The target was a dTTP/UTP pyrophosphatase from Faecalibaculum, a member of the enzyme family that hydrolyses these nucleotides to their monophosphates.

Target sequence: MELILASQSPRRKQLLEEQGYKADVHPAEIAETISTTMPLDEALERLALDKARAVQPAFPDRTILAADTVVVYGGEILGKPSDDREACDYLMRLSGETHQVKTGVCILTPELEITFTDTTDVHFRVLEDQEILEYTDSGRALDKAGAYGIQDSGFVDRISGSWSNVVGLPMEKVEEVLDYLCRKGCATAV

Starting nanobody (VHH), numbered sequentially along the chain: QVQLVESGGGLVQAGGSLRLSCAASGYTVDDLSMGWYRQAPGKERELVAGIAAGSGITYYADSVKGRFTISRDNAKNTVYLQMNSLKPEDTAVYYCAAYEGFMGEPLYWGQGTQVTVSS

Modelled complex:
């Protein structure tokens, strides 16, 4: 199955391709503003929908996937840090604590609009100051919500939920939808 | 054994809103996927919206996207369809359905509730 990925995230593209879905990247060019007038899950789904719809006119007959991921700690959204100092602050705050990774997903077809949010609890081991500095000095923290990636850090002690959601897409739910759409495409062949 | 009872239909002017309810008995609403279908006079029954068991994935037909919202309340064993910005072409009998798996074939149907949107 081939789909349009309305995201620049190489981690999302890789997750899809590892499961055999060919992903053509076409990022949405819209403001990525999370609404504060609705529950966070709904706001993430709405933003994902807006991204998918921004791309849809160019690909009216294709399946389009968009997603938005945030890190939530203490009721606060931790976005991409603005500099190394903020990245260090995020990691110091998350050290030895549990936070949530939430991803809103939209999958659009010509016939259907499908949305969901997935939430994963992530617990960090207690981090030492030196390893935080080494990670942030490496330049790997600035393009990631919460200042870390599960694939390139040893910070995570345990998770409850979807490992791939922490990477960038909750593949368990994504595959449920994509497997259905693939079967429908095969079932409608004349 | 499994029963689905729709309510909330009626007559409404275009641009108005209605909220449909589907009360389930003989089954816990979260244990089955639930959906709303509609059938207009002279047309085939079509999917409107659904919510998957377990995962809670929601889906909508293109014709209702942005206007309709499906939800469930496990404490009341009830699934809702909030219909906003109603159009005359939304006039139909609306049926609640329950099924196993993501977007599976309906196993159980309600008796339907009429929605009429006048211009």
């Amino acid at each position: 199955m081939e789909l349009i990925l309305a995201s620049q995230s190489p981690r999302r593209k890789q997750l899809l391709e590892e499961q055999g879905y060919k992903a053509d990247v076409h990022p949405a060019e819209i403001a990525e503003t999370i609404s504060t007038t609705m529950p966070l899950d709904e706001a993430l789904e709405r933003l994902a929908l807006d991204k998918a719809r921004a791309v849809q006119p160019a690909f009216p007959d294709r399946t389009i996937l968009a997603a938005d991921t945030v890190v939530v700690y203490g009721g606060e959204i931790l976005g991409k840090p603005s500099d190394d100092r903020e990245a260090c602050d995020y990691l110091m705050r998350l050290s030895g604590e549990t936070h949530q990774v939430k991803t809103g997903v939209c999958i659009l077809t010509p016939e259907l609009e499908i949305t969901f949010t997935d939430t994963t609890d992530v617990h960090f081991r207690v981090l030492e100051d030196q390893e935080i500095l080494e990670y942030t000095d490496s330049g790997r923290a600035l393009d990631k919500a919460g200042a870390y990636g599960i694939q390139d850090s040893g910070f995570v002690d345990r998770i409850s939920g979807s490992w791939s959601n922490v990477v960038g897409l909750p593949m368990e739910k994504v595959e449920e939808v994509l497997d259905y759409l693939c079967r429908k495409g095969c079932a409608t062949a004349v | 054994q499994v029963q689905l009872v729709e309510s909330g239909g009626g007559l409404v002017q275009a641009g108005g809103s209605l909220r449909l309810s589907c009360a389930a008995s003989g089954y816990t609403v979260d244990d089955l996927s639930m959906g709303w279908y509609r059938q207009a006079p002279g047309k085939e029954r079509e999917l409107v919206a659904g919510i998957a068991a377990g995962s809670g994935i929601t889906y909508y037909a293109d014709s209702v996207k942005g206007r309709f919202t499906i939800s469930r309340d496990n404490a009341k064993n009830t699934v809702y369809l909030q219909m906003n910005s109603l159009k005359p072409e939304d006039t139909a009998v609306y049926y609640c359905a329950a099924y196993e798996g993501f977007m599976g074939e309906p196993l159980y149907w309600g008796q339907g509730t009429q929605v009429t949107v006048s211009s």

The nanobody sat against a β-strand of the target, Leu112 to Thr117, and a neighboring helix carrying Lys173, Glu176, Val177 and Tyr180. Its second CDR loop, and the framework just after it, ran alongside the strand: the binder's Thr58, Tyr60 and Asp62 paired backbone to backbone with the target's Thr115, Glu113 and Glu111. Ile57 lay between strand and helix, against Phe116, Lys173, Glu176 and Val177. From the third CDR loop, Phe102 and Met103 reached the helix. Nothing here was measured in a laboratory: the structures were computed, and each effect was judged by how well a structure prediction model rated the interface.

The first mutant combined S55D, I57E, T58V and Y59S in the second loop. In the starting design, Ser55 touched target Lys173 and hydrogen-bonded to it through its backbone; Ile57 filled the strand–helix groove; Thr58 bonded to Thr115 through both backbone and side chain; Tyr59 covered Ile114. The combination was computed to be strongly unfavorable, and the starting design remained the baseline. The model gave no trustworthy placement, so new contacts could not be read. One likely contributor was Glu57, whose charge suits neither the apolar groove nor nearby Glu176.

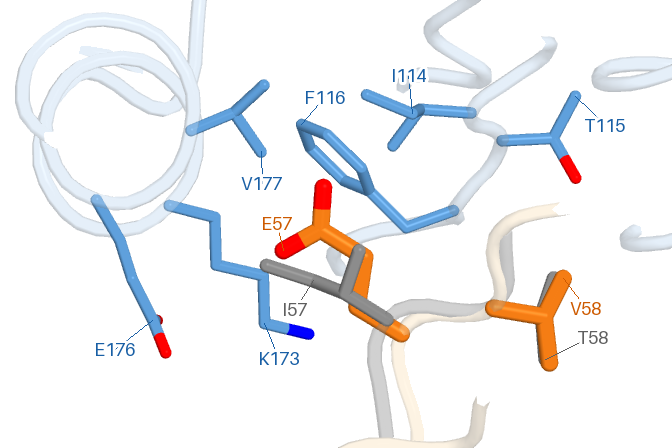
I57E and T58V laid onto the baseline pose, with the old side chains gray, the new ones orange, and target residues including Thr115, Phe116, Lys173 and Glu176 blue. Only one of the repeated predictions is pictured each time, with dashes for its possible hydrogen bonds; some don't hold up in repeat predictions, and the text doesn't count them.

The second mutant carried S55H, I57R, Y59Q and F102I. Positions 55, 57 and 59 had the roles just described, while Phe102 lay against Glu176, Val177 and Tyr180 of the target helix. This set, too, was computed to be strongly unfavorable, and the baseline was unchanged. Again no reliable pose emerged. Gln59 probably suited Ile114 poorly, a polar amide replacing a largely apolar ring, but the four effects cannot be separated.

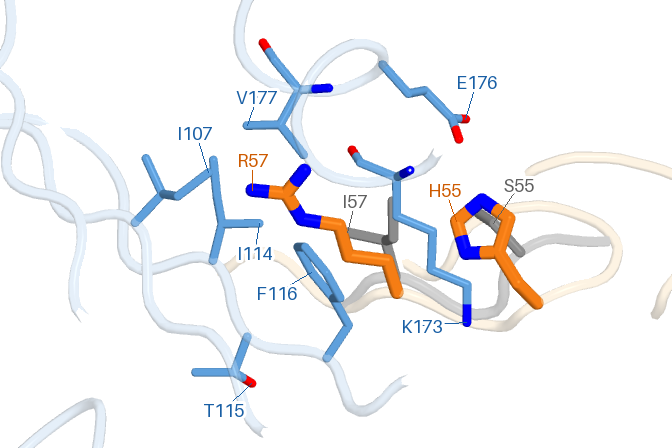
I57R and S55H laid onto the baseline pose, near target residues including Phe116, Lys173, Glu176 and Val177.

Next came D30N, S55G and M103L. Asp30, in the first CDR loop, had no steady contact with the target; Ser55 engaged Lys173; Met103 packed against Leu112 and Tyr180. Together the substitutions were computed to be strongly unfavorable and were set aside. The interface could not be modelled with confidence, and the old contacts do not explain so large a loss, since leucine is apolar like methionine.

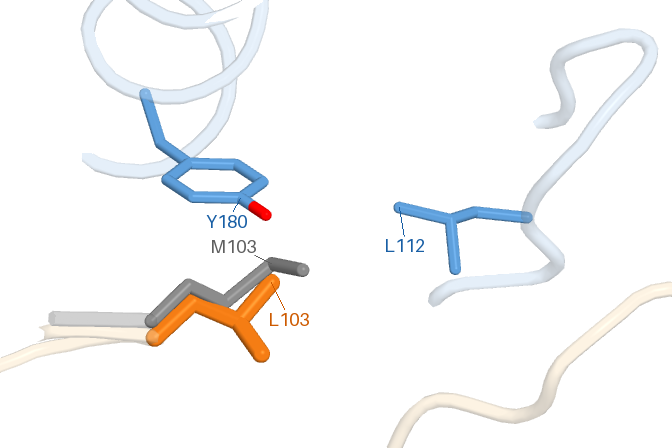
M103L beside target residues Leu112 and Tyr180.

The fourth mutant paired A52M with F102I. Ala52, in the second loop, only grazed target Glu176, and Phe102 rested on Glu176, Val177 and Tyr180. The pair was computed to be strongly unfavorable, leaving the baseline in place. With no dependable pose, the cause stays open; the longer side chain at position 52 may have crowded the helix.

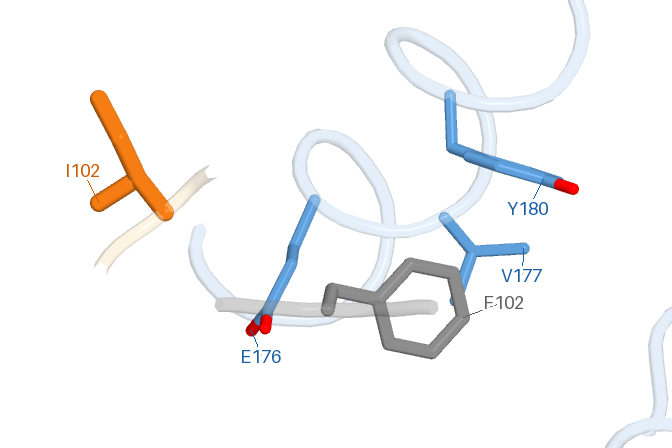
F102I laid onto the baseline pose, near target residues Glu176, Val177 and Tyr180.

A52P, S55L, T58F and Y59Q were then introduced together. They altered the small residue near Glu176, the serine at Lys173, the threonine bonded to Thr115 and the tyrosine over Ile114. By computation this was another strongly unfavorable change, and it was not kept. The binding pose was uncertain. Phenylalanine cannot replace the hydrogen bonds of the Thr58 side chain, which may have mattered.

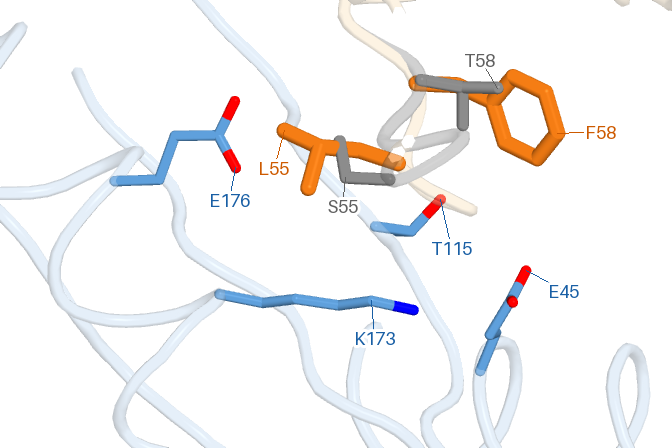
S55L and T58F laid onto the baseline pose, near target residues Glu45, Thr115, Lys173 and Glu176.

The sixth mutant joined A52Y to S55D, at the alanine grazing Glu176 and the serine contacting Lys173. The result was computed to be strongly unfavorable, so the starting design was still the baseline. No pose could be relied on. Asp55 would have brought a charge opposite to that of Lys173, so charge alone does not account for the loss; the bulk of Tyr52 is a plausible contributor.

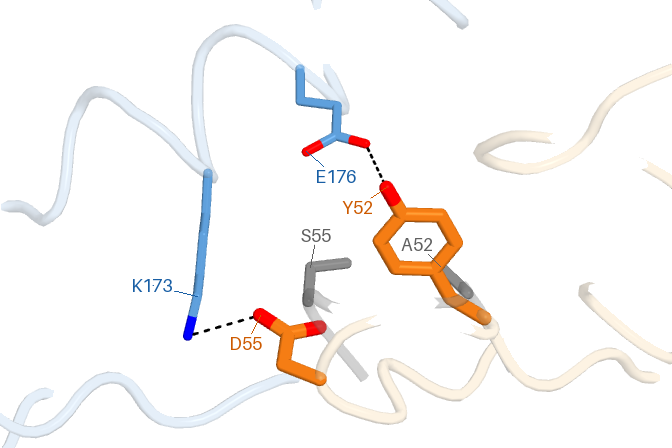
S55D and A52Y near target residues Lys173 and Glu176.

T58H was tested alone. Thr58 paired with target Thr115 through its backbone, and its side chain also bonded to that residue. This single substitution was computed to be favorable, and His58 entered the baseline. The backbone pairing persisted, and the new side chain hydrogen-bonded to both Glu45 and Thr115. Elsewhere, the binder's Asp62 formed a salt bridge with target Arg53. Histidine probably helped by being polar and long enough to reach acidic Glu45.

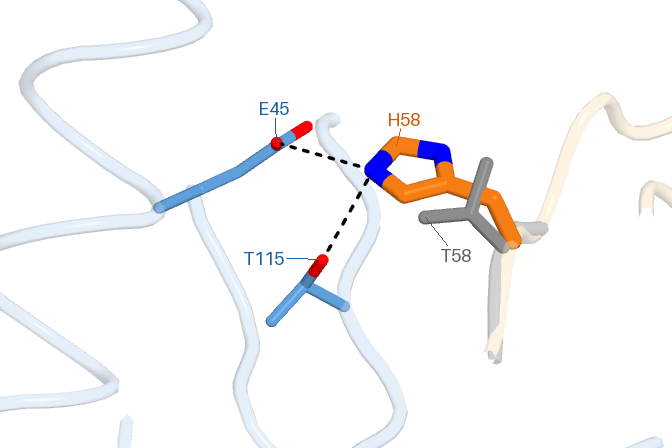
T58H near target residues Glu45 and Thr115.

On that background, Y59M and F102N were combined. Tyr59 packed on target Ile114; Phe102 now touched Ile114 as well as Glu176, Val177 and Tyr180. The double substitution was computed to be favorable and became the baseline. Met59 covered Ile114 and Tyr180, while Asn102 kept only Glu176. Met103 gained Val177 and a backbone hydrogen bond to Arg183 but left Leu112, and His58 lost its side-chain bonds while keeping its backbone pairing. Flexible, apolar Met59 probably suited its two neighbors, though the pair's effects were not isolated.

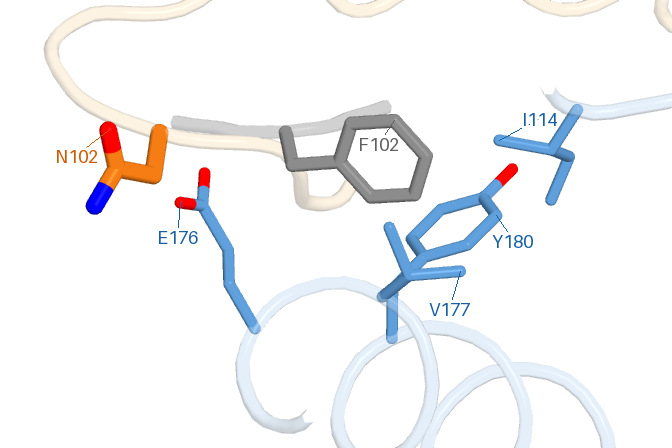
F102N near target residues Ile114, Glu176, Val177 and Tyr180.

The ninth mutant made four substitutions: G56W, H58Q, M59Y and M103L. Gly56 brushed Thr115 and Phe116; His58 held Thr115 by backbone pairing; Met59 covered Ile114 and Tyr180; Met103 packed on Glu176, Val177 and Tyr180 and bonded to Arg183. The set was computed to be strongly unfavorable, and the baseline stood. Its pose was unreliable. Tryptophan in place of glycine, close to the strand, may have caused a clash.

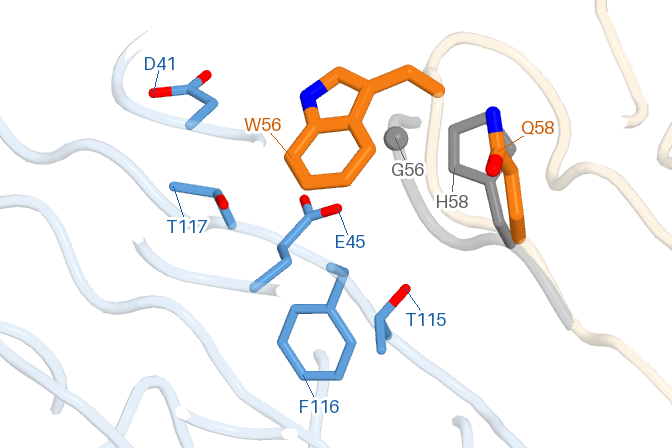
G56W and H58Q laid onto the baseline pose, near target residues including Glu45, Thr115, Phe116 and Thr117.

I57Y, Y99S, M103L and E105P followed. Ile57 packed on target Phe116, Lys173 and Val177, and Met103 had the helix contacts just described; Tyr99 and Glu105 had no steady contact. The group was computed to be favorable, and all four substitutions were carried forward. Tyr57 kept the packing, added Glu176, and its side chain hydrogen-bonded to that residue and to the backbone of Lys173. Leu103 retained the helix packing, whereas Ser99 and Pro105 stayed clear of the target. Tyrosine probably suited the groove by pairing an aromatic face with a polar hydroxyl, but its share of the gain is unproven.

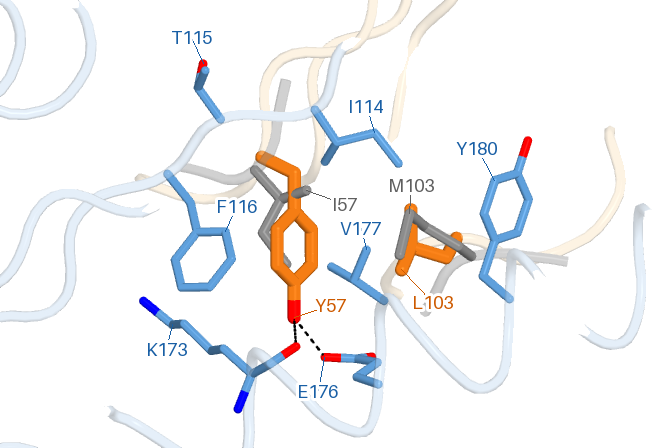
I57Y and M103L near target residues including Phe116, Lys173, Glu176, Val177 and Tyr180.

N102L was examined by itself. Asn102 packed on target Glu176. The substitution was computed to be unfavorable, plainly though not drastically, and Asn102 was retained. Leu102 made no steady contact, while Asp62 newly touched Pro110. An apolar leucine was probably a poorer neighbor for charged Glu176 than a polar asparagine.

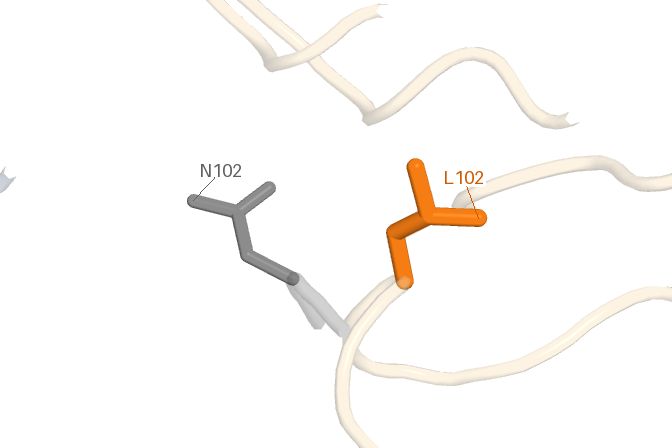
N102L, with the old binder laid onto the new pose and no target residue close enough to be drawn.

S55G was likewise a single substitution. By this stage Ser55 only skimmed target Thr117 and Lys173. Removing its side chain was computed to be neutral, and the baseline kept its serine. Gly55 had no steady contact, consistent with how little the serine had been contributing.

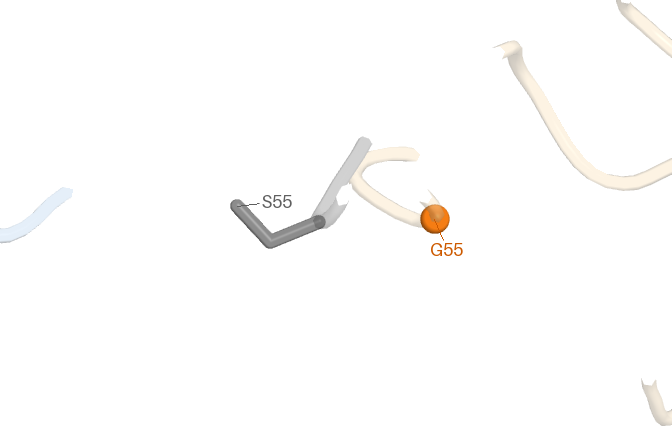
S55G, with no target residue close enough to be drawn.

The next mutant combined V29I, N102L and G104R. Val29 and Gly104 had no steady contact with the target, while Asn102 lay on Glu176. The trio was computed to be strongly unfavorable and was not adopted. No confident complex was modelled. N102L, already unfavorable alone, probably contributed; the rest of the loss cannot be assigned to V29I or G104R.

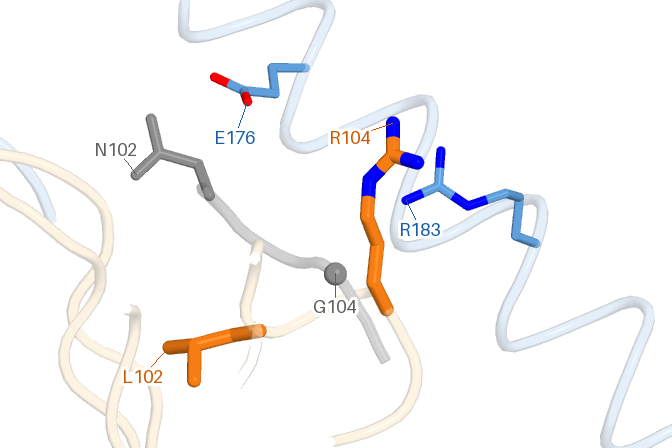
N102L and G104R laid onto the baseline pose, near target residues Glu176 and Arg183.

V29I, A52G and S55G were then made together. Neither Val29 nor Ala52 had a steady target contact, and Ser55 only skimmed Thr117 and Lys173. This combination was computed to be favorable and became the baseline. None of the three new residues touched the target steadily, and Tyr57 and Asn102 even lost packing on Glu176. The contacts therefore do not explain the gain. S55G had been neutral alone, so the benefit came with V29I, A52G or the combination.

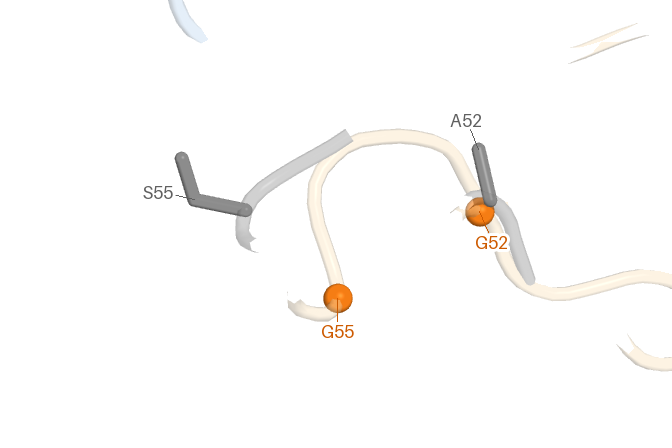
S55G and A52G, with no target residue close enough to be drawn.

The last mutant carried G54E. Gly54, in the second loop, had no steady contact with the target. The substitution was computed to be neutral, and glycine was kept. Glu54 gained no steady contact either, so its charge probably found no partner.

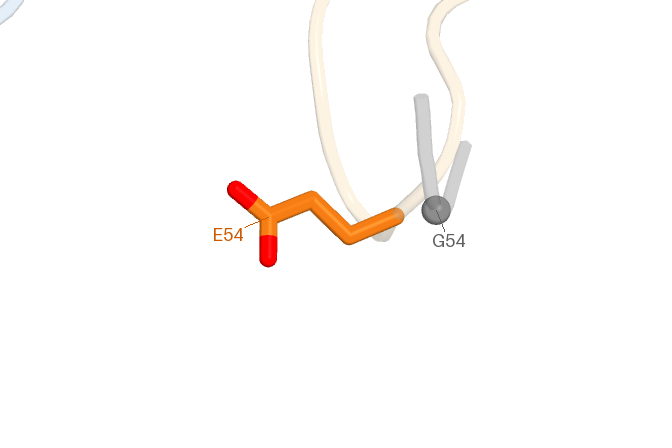
G54E, with no target residue close enough to be drawn.

The best design was therefore the V29I, A52G, S55G mutant, computed to be far more favorable than the starting nanobody, with a confidently predicted interface.

Final sequence: QVQLVESGGGLVQAGGSLRLSCAASGYTIDDLSMGWYRQAPGKERELVAGIGAGGGYHMYADSVKGRFTISRDNAKNTVYLQMNSLKPEDTAVYYCAASEGNLGPPLYWGQGTQVTVSS

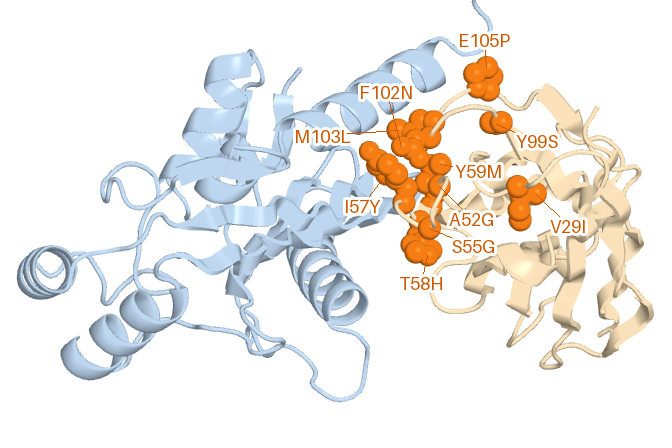
The whole final complex, with the target pale blue, the binder pale orange, and the side chains that differ from the start shown as orange spheres.

For this target, the predictions favored a binder whose second loop and following framework line the strand while its third loop meets the helix. Binder positions 58, 60 and 62 carried backbone pairing to Thr115, Glu113 and Glu111, and Asp62 added a salt bridge to Arg53. At 58, histidine was favorable on its own, although its side-chain bonds later disappeared.

Position 57 wanted an apolar or aromatic surface for Phe116 and Val177, and tyrosine could also bond to Glu176; glutamate and arginine there appeared only in unfavorable sets. Position 59 called for an apolar side chain over Ile114 and Tyr180, with methionine present in the best design and serine and glutamine only in failures. At 103, leucine packed well on the helix in the final design, yet it also occurred in two unfavorable sets, so its context mattered.

At 102, asparagine was preferable to leucine in a direct comparison, though its contact with Glu176 proved dispensable. Bulk at 52 was best avoided, with the caution that it was never tested alone; glycine was acceptable there and at 55. Tryptophan at 56 and arginine at 104 also remain suspects rather than proven faults.